Mutations in an antibody Fv against a TerB family protein

The target is a TerB family tellurite resistance protein from Bacteroidales, or possibly one domain of it. Its site combines a loop rich in charged and polar residues with a neighbouring, largely hydrophobic surface.

Target sequence: MKVNFDKTFKDCFGNEVVNDKTGKATNIAESLCMVIFNLNSMGGVPLPPDKKYALHKICQKIACSPGEVELTTEEGTLLKEIAAEAYSCGAYGQVADIIENNV

Starting Fv: VH: QVQLVQSGAEVKKPGASVKVSCKASGYLFFQYFTNWMRQAPGQGLEWMGWIYSLDNDTTYADKFQGRVTFTLDTSISTAYMELSRLRSDDTAVYYCARYGQENLFSPTGLDIWGQGTLVTVSS VL: DVVMTQSPLSLPVTLGQPASISCRSSQSLVDKFGRNKLHWYLQKPGQSPQLLIYLASNRFSGVPDRFSGSGSGTDFTLKISRVEAEDVGVYYCMQSIGDDDTFGQGTKLEIK

Predicted starting complex, target first:
């Protein structure tokens, strides 16, 4: 599947969310890459080495591809699991919508 | 289990540098600001600045500009504060703290504080 | 620079009585979304500061409801409806609207 994470998070009214202290919007691709890079466990259970490596490869795809990235169904499912762990409802929903092409 | 744990007390001579560590646990470190404050003996709190884990953006209070450096090691969820050219009036307890968030991108008050690190500068 | 001025700087209080601490800023603390970027902390003897009130009036998790914050713009108040022995310490207000965050001078609350 082809998906595009090179977008900014929006609030529930469709306005771009910016950080109050920096004035900068958060790019979803950058946020996902930082979540993946810093992830050691899910649900309090350490990630096994094969999942760590799979996530590393997904992070490389996102970081190296301007705009669209190509994901397998398994990679999309793994990203949604990670996003569910890392993000609040509104941010998770936006990531999940991008993966499911519900935009 | 959200907490910040700082490195131990330090004794330094004038002109030296000190590097204080602040290790985060129980939260997604990359999404938060880490702030640094100090408190000289018998004095109030003094804000030194912040670093944002997402992009390493920093702000230093004017008083410390040119003497303080904030860094991160996001792989171990740790922030660092280095203060150079130490003087005796830099003797203080140094605190790290994070901004809380009303939402993912709206920082609020300093909701979690480290235990403090005493830095003593004496000849 | 935003200057934060607390009063009183020393506050002796009889146990069980109310207490009130004032914080005034040299500039409005209202952001473009109408939020007051003013926060209250308590530093108990020998401890790190702890957050009490954020955004002028919101109690932080675990803070007893005898603490309340009010005010808007440049004038803010922290109230303790009934002072208890564990409320002893130094209270600080802090603004977060400017580029630099700044603290008030602190208010030392003591029993008696």
């Amino acid at each position: 599947m082809k998906v595009n994470f090179d977008k900014t998070f929006k609030d529930c009214f469709g306005n771009e969310v910016v950080n109050d202290k920096t004035g900068k919007a958060t790019n979803i691709a950058e946020s996902l890459c930082m979540v993946i890079f810093n992830l050691n466990s899910m649900g309090g259970v350490p990630l096994p080495p094969d999942k760590k490596y799979a996530l590393h490869k997904i992070c490389q795809k996102i970081a190296c591809s301007p705009g669209e990235v190509e994901l397998t169904t398994e990679e999309g499912t793994l990203l949604k699991e990670i996003a569910a762990e890392a993000y609040s409802c509104g941010a998770y929903g936006q990531v999940a919508d991008i993966i499911e092409n519900n935009v | 289990q959200v907490q910040l744990v700082q490195s131990g007390a330090e004794v330094k001579k004038p002109g030296a540098s000190v590097k204080v560590s602040c290790k985060a646990s129980g939260y997604l470190f990359f999404q938060y600001f880490t702030n640094w404050m100090r408190q000289a003996p018998g004095q109030g709190l003094e804000w030194m600045g912040w670093i944002y884990s997402l992009d390493n953006d920093t702000t230093y209070a004017d008083k410390f500009q040119g003497r303080v450096t904030f860094t991160l090691d996001t792989s171990i969820s740790t922030a660092y504060m280095e203060l150079s050219r130490l003087r005796s009036d830099d003797t203080a307890v140094y605190y790290c703290a994070r901004y809380g968030q009303e939402n993912l991108f709206s920082p609020t008050g300093l909701d979690i504080w480290g235990q403090g690190t005493l830095v003593t500068v004496s000849s | 620079d935003v200057v934060m001025t607390q009063s009183p700087l020393s506050l002796p209080v009889t146990l069980g009585q109310p207490a009130s601490i004032s914080c005034r800023s040299s500039q409005s603390l209202v952001d473009k979304f109408g939020r007051n970027k003013l926060h209250w902390y308590l530093q108990k003897p020998g401890q790190s500061p702890q957050l009490l009130i954020y955004l002028a009036s919101n109690r932080f998790s675990g803070v007893p409801d005898r603490f309340s914050g009010s005010g808007s713009g440049t004038d803010f108040t922290l109230k303790i409806s009934r002072v208890e022995a564990e409320d002893v310490g130094v209270y600080y207000c802090m603004q977060s609207i400017g580029d630099d965050d700044t603290f008030g001078q602190g208010t030392k609350l003591e029993i008696k």

All structures and outcomes here are computed predictions, untested at the bench. Numbering runs sequentially along each chain, and each mutant is built on and compared with the best design so far, the incumbent.

We begin with light-chain lysine 32 to tryptophan, in CDR-L1, where the lysine only grazes target Val18. The mutant is predicted to bind worse. It has no reliable pose, and so slight an original contact does not explain the loss.

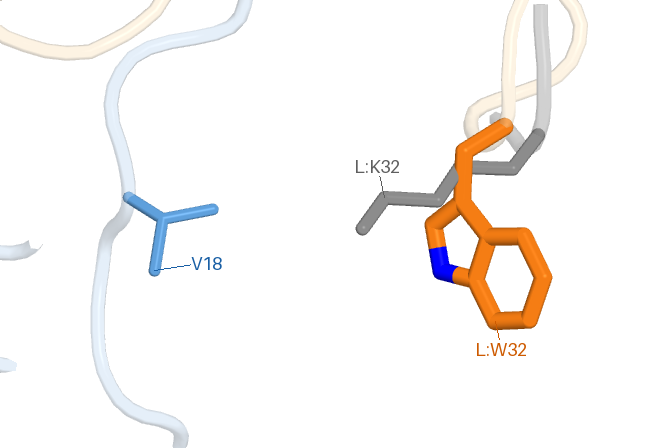
Light-chain lysine 32 (gray) to tryptophan (orange), overlaid on the earlier pose beside target Val18 (blue). Only one of the repeated predictions is pictured each time, with dashes for its possible hydrogen bonds; some don't hold up in repeat predictions, and the text doesn't count them.

Heavy-chain aspartate 55 to tryptophan replaces a CDR-H2 residue that forms a salt bridge with target Lys24. The modelled interface deteriorates. The new contacts are uncertain, but exchanging a charge partner for a bulky ring is a plausible cause.

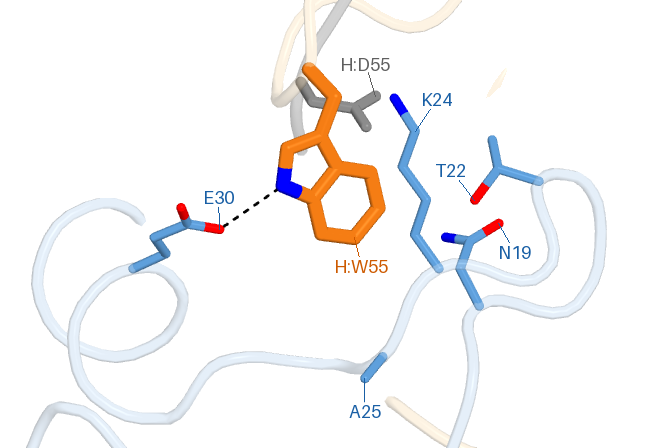
Heavy-chain aspartate 55 to tryptophan, with target Asn19, Thr22 and Lys24.

In CDR-L3, light-chain aspartate 101 to leucine changes a residue paired with target Lys21. This is expected to hurt. No dependable pose emerges, though leucine, being uncharged, cannot keep the salt bridge.

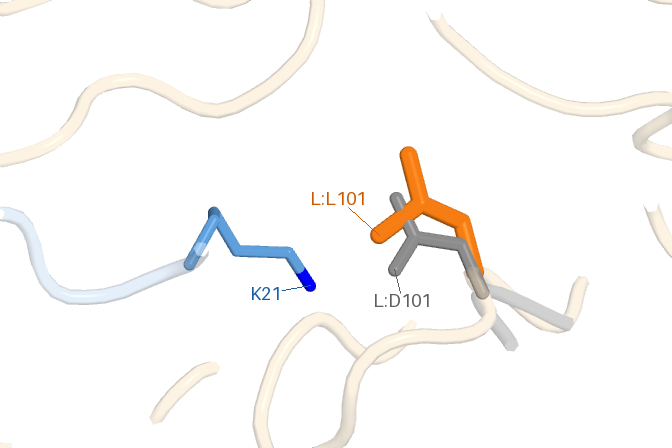
Light-chain aspartate 101 to leucine, overlaid on the earlier pose beside target Lys21.

The next mutant combines heavy-chain phenylalanine 33 to threonine with light-chain aspartate 101 to tryptophan. The phenylalanine lies against target Asn19, Lys21 and Thr22, while the aspartate pairs with that same lysine. Predicted binding weakens. With the pose unresolved, lost packing, lost charge or both could be responsible.

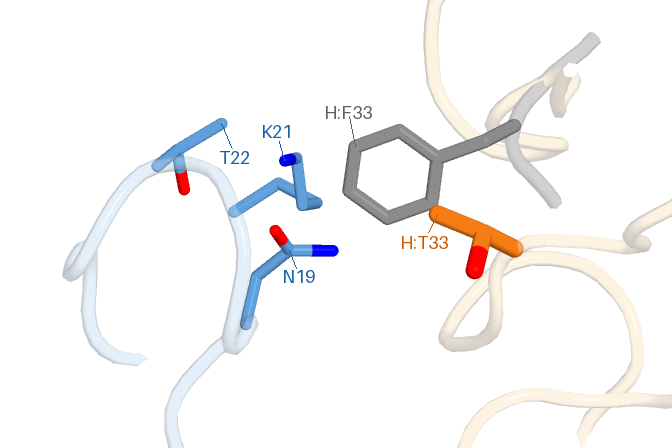
Heavy-chain phenylalanine 33 to threonine, with target Asn19, Lys21 and Thr22.

Heavy-chain phenylalanine 33 to tyrosine adds a hydroxyl to that ring, while heavy-chain aspartate 57 to threonine replaces another salt-bridge partner of target Lys24. Together they are expected to hurt. The geometry is uncertain, and the ring change cannot be separated from the missing charge.

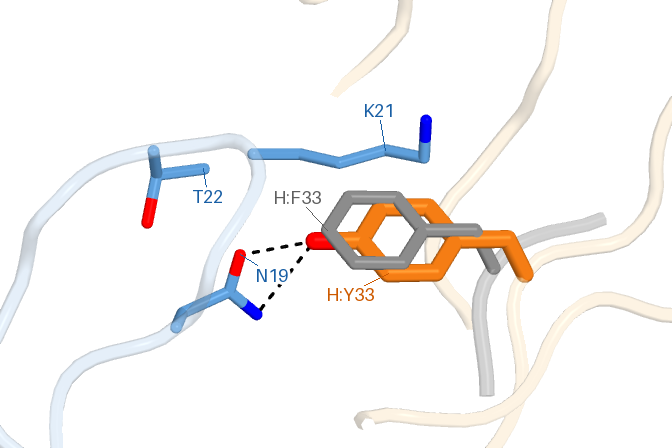
Heavy-chain phenylalanine 33 to tyrosine, with target Asn19, Lys21 and Thr22.

Heavy-chain serine 106 to asparagine comes with light-chain aspartate 101 to glutamate. The serine hydrogen-bonds to target Asp20, and the aspartate pairs with target Lys21. This mutant is predicted to bind worse. It cannot be placed reliably, but both side chains are longer, so these polar contacts may depend on exact reach.

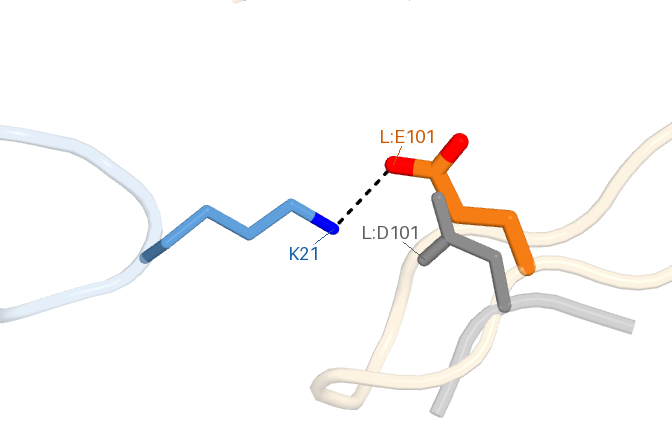
Light-chain aspartate 101 to glutamate, with target Lys21.

Heavy-chain phenylalanine 30 to methionine changes a ring resting on target Met34 and Val35, and heavy-chain serine 106 to glycine changes the hydrogen-bond partner of target Asp20. With the pair, the modelled interface deteriorates. There is no trustworthy pose, though reduced packing or a floppier CDR-H3 lacking its hydroxyl might contribute.

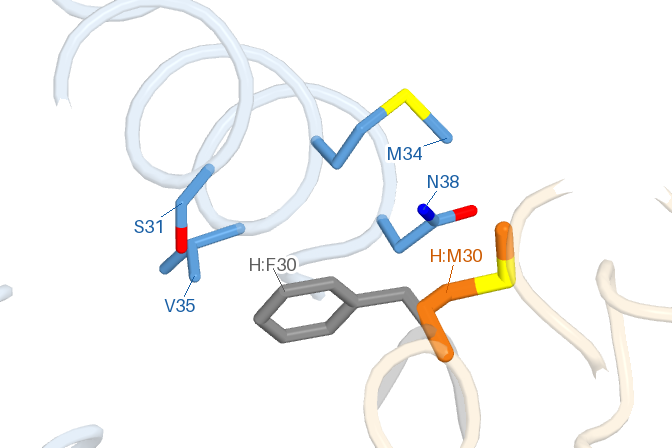
Heavy-chain phenylalanine 30 to methionine, with target Ser31, Met34, Val35 and Asn38.

Heavy-chain glutamine 31 to methionine alters a CDR-H1 residue that brushes target Ala86 and Tyr87. The modelled interface improves, and this mutant replaces the starting design as incumbent. The methionine settles against target Tyr87, suggesting that this patch prefers a nonpolar side chain to an amide. Elsewhere, heavy-chain Leu104 gains a backbone hydrogen bond to target Asn19, and heavy-chain Phe105 reaches target Val18.

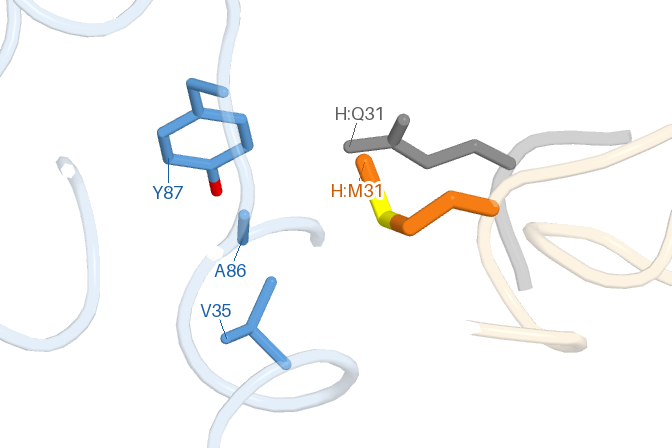
Heavy-chain glutamine 31 to methionine, with target Val35, Ala86 and Tyr87.

Next, heavy-chain serine 53 to proline accompanies heavy-chain proline 107 to serine. The old serine skims target Met34, and the old proline, in CDR-H3, leans on target Lys21. The mutant is predicted to bind far better, and both mutations are carried forward. Heavy-chain Pro53 still hardly meets the target, whereas heavy-chain Ser107 makes a backbone hydrogen bond to target Asp20. Heavy-chain Met31 picks up target Ala86 and heavy-chain Asp55 hydrogen-bonds to target Thr26, although light-chain Gly98 loses its bond to target Lys21. Replacing proline frees a backbone NH, which may explain the gain, but neither mutation is tested alone.

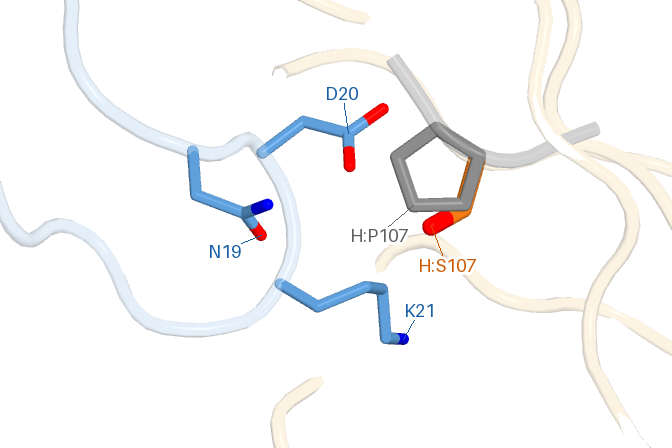
Heavy-chain proline 107 to serine, with target Asn19, Asp20 and Lys21.

Heavy-chain serine 107 to phenylalanine puts a ring on the residue whose backbone now holds target Asp20. Predicted binding is essentially unchanged, so the incumbent stays. The backbone bond survives and the ring meets target Asn19, perhaps offsetting losses nearby: heavy-chain Tyr52 and Asp57 leave target Thr22, and heavy-chain Leu104 loses its bond to target Asn19.

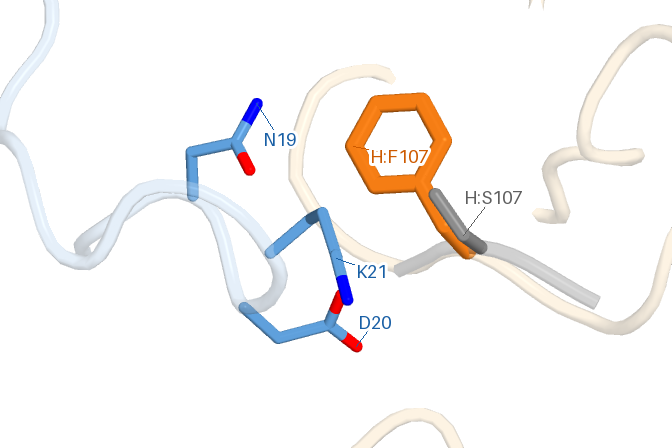
Heavy-chain serine 107 to phenylalanine, with target Asn19, Asp20 and Lys21.

Heavy-chain leucine 104 to methionine changes a residue that touches target Phe9 and Tyr87 and has a backbone hydrogen bond to target Asn19. The mutation is expected to help and joins the incumbent. Methionine keeps the bond and the tyrosine contact while trading target Phe9 for Ala91, possibly because an unbranched chain fits more easily. Heavy-chain Phe105 shifts from target Val18 and Asn19 to Ala91, and heavy-chain Ser106 regains its bond to target Asp20.

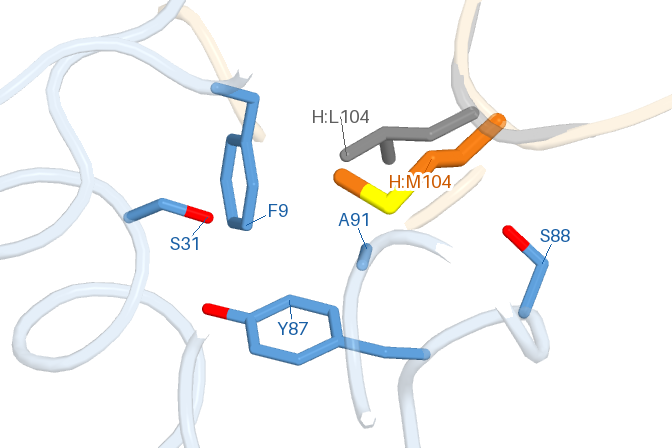
Heavy-chain leucine 104 to methionine, with target Phe9, Tyr87 and Ala91.

Heavy-chain phenylalanine 105 to threonine replaces a ring seated against target Phe9, Val17 and Ala91, on a residue bonded backbone to backbone with target Asp20. The modelled interface deteriorates sharply. That bond persists, but threonine touches target Val18 and Asn19 instead, probably being too small to span the hydrophobic patch. Heavy-chain Met31 also loses target Ala86, and heavy-chain Ser106 releases target Asp20.

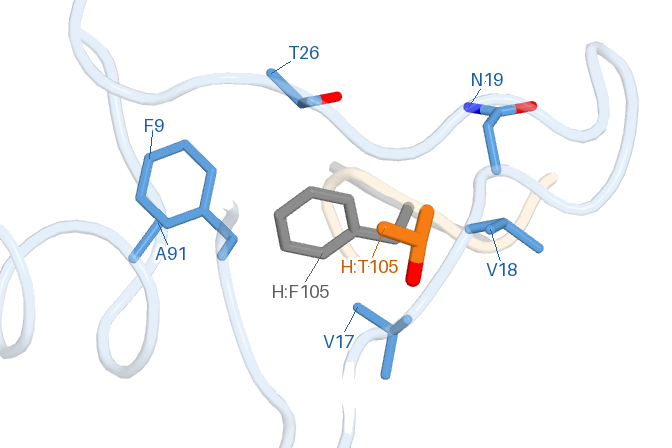
Heavy-chain phenylalanine 105 to threonine, with target Phe9, Val17, Val18, Asn19 and Ala91.

Heavy-chain proline 53 to tyrosine enlarges a residue in glancing contact with target Met34. The mutant is predicted to bind about as well, and proline stays. Tyrosine lies against target Met34 and Asn38 and hydrogen-bonds to the latter. Losses elsewhere may cancel the benefit, as heavy-chain Phe105 leaves target Ala91 and heavy-chain Ser106 loses its bond to target Asp20.

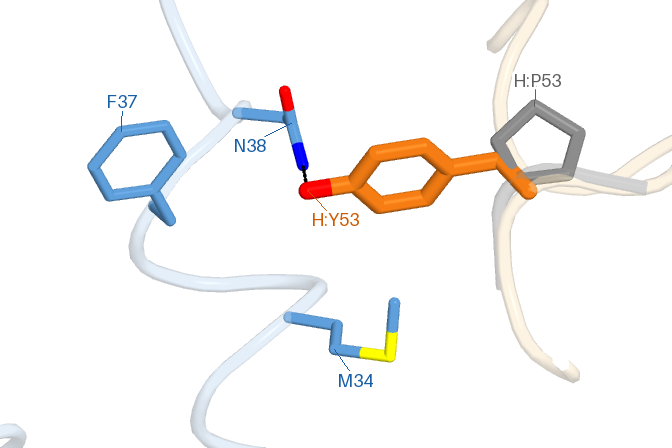
Heavy-chain proline 53 to tyrosine, with target Met34, Phe37 and Asn38.

Heavy-chain proline 53 to glycine, at the edge of target Met34, is paired with heavy-chain phenylalanine 105 to leucine, where the ring covers target Phe9, Val17 and Ala91. Predicted binding is far worse. Glycine remains peripheral, while leucine retains only target Val17 and the backbone bond to target Asp20. The threonine result points to the missing ring, though glycine's flexibility could also contribute.

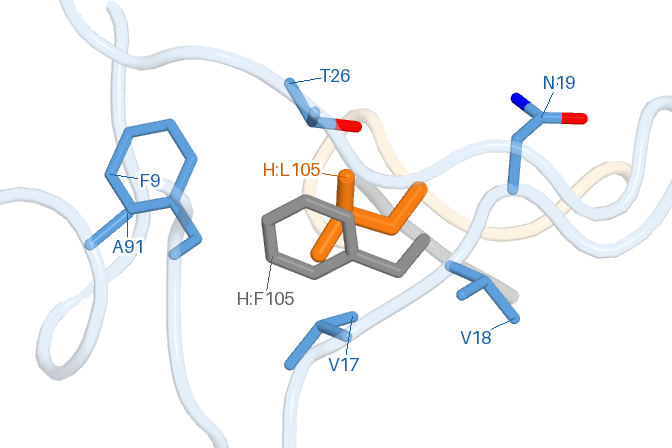
Heavy-chain phenylalanine 105 to leucine, with target Phe9, Val17 and Ala91.

Heavy-chain serine 107 to glutamate revisits the residue with a backbone bond to target Asp20. This is expected to hurt considerably. Glutamate finds no lasting contact, probably because the target's aspartate repels it. Size alone seems an unlikely cause, since phenylalanine is tolerated here.

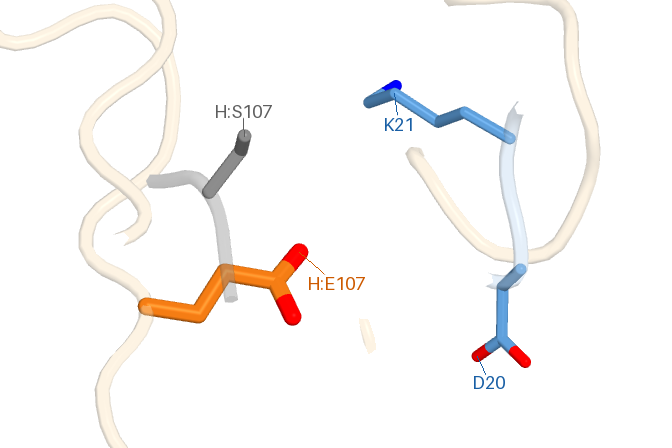
Heavy-chain serine 107 to glutamate, with target Asp20 and Lys21.

The best design overall carries heavy-chain Met31, Pro53, Met104 and Ser107, with the light chain unchanged. Its interface is modelled with confidence, and it is predicted to bind far better than the start.

Final Fv: VH: QVQLVQSGAEVKKPGASVKVSCKASGYLFFMYFTNWMRQAPGQGLEWMGWIYPLDNDTTYADKFQGRVTFTLDTSISTAYMELSRLRSDDTAVYYCARYGQENMFSSTGLDIWGQGTLVTVSS VL: DVVMTQSPLSLPVTLGQPASISCRSSQSLVDKFGRNKLHWYLQKPGQSPQLLIYLASNRFSGVPDRFSGSGSGTDFTLKISRVEAEDVGVYYCMQSIGDDDTFGQGTKLEIK

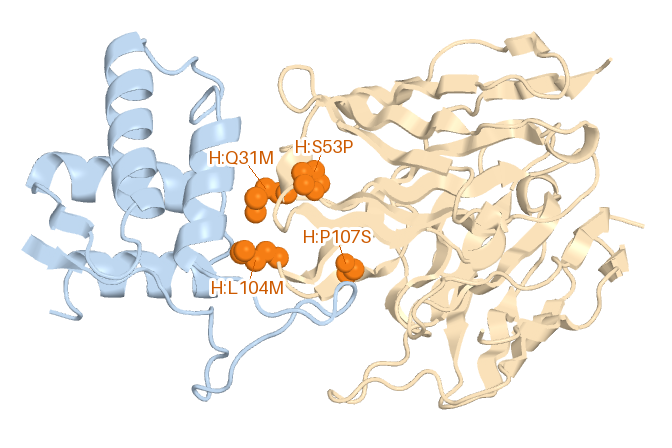
The final complex, with the target pale blue, the Fv pale orange and the mutated side chains as orange spheres.

The predictions favor a binder that surrounds target Asp20 and Lys21 with complementary partners. The aspartate takes backbone hydrogen bonds from heavy-chain positions 105 and 107, a hydrogen bond from heavy-chain Ser106, and salt bridges from light-chain Arg35 and Lys37. The lysine pairs with light-chain Asp101 and lies against heavy-chain Phe33, Trp50 and Tyr99. On the hydrophobic surface, the models prefer phenylalanine at heavy-chain 105 and flexible, nonpolar methionines at heavy-chain 31 and 104, while heavy-chain 53 accepts proline or tyrosine. They argue against shrinking heavy-chain Phe105, placing an acid at heavy-chain 107, putting tryptophan at light-chain 32, or exchanging heavy-chain Asp55 or light-chain Asp101 for hydrophobic residues.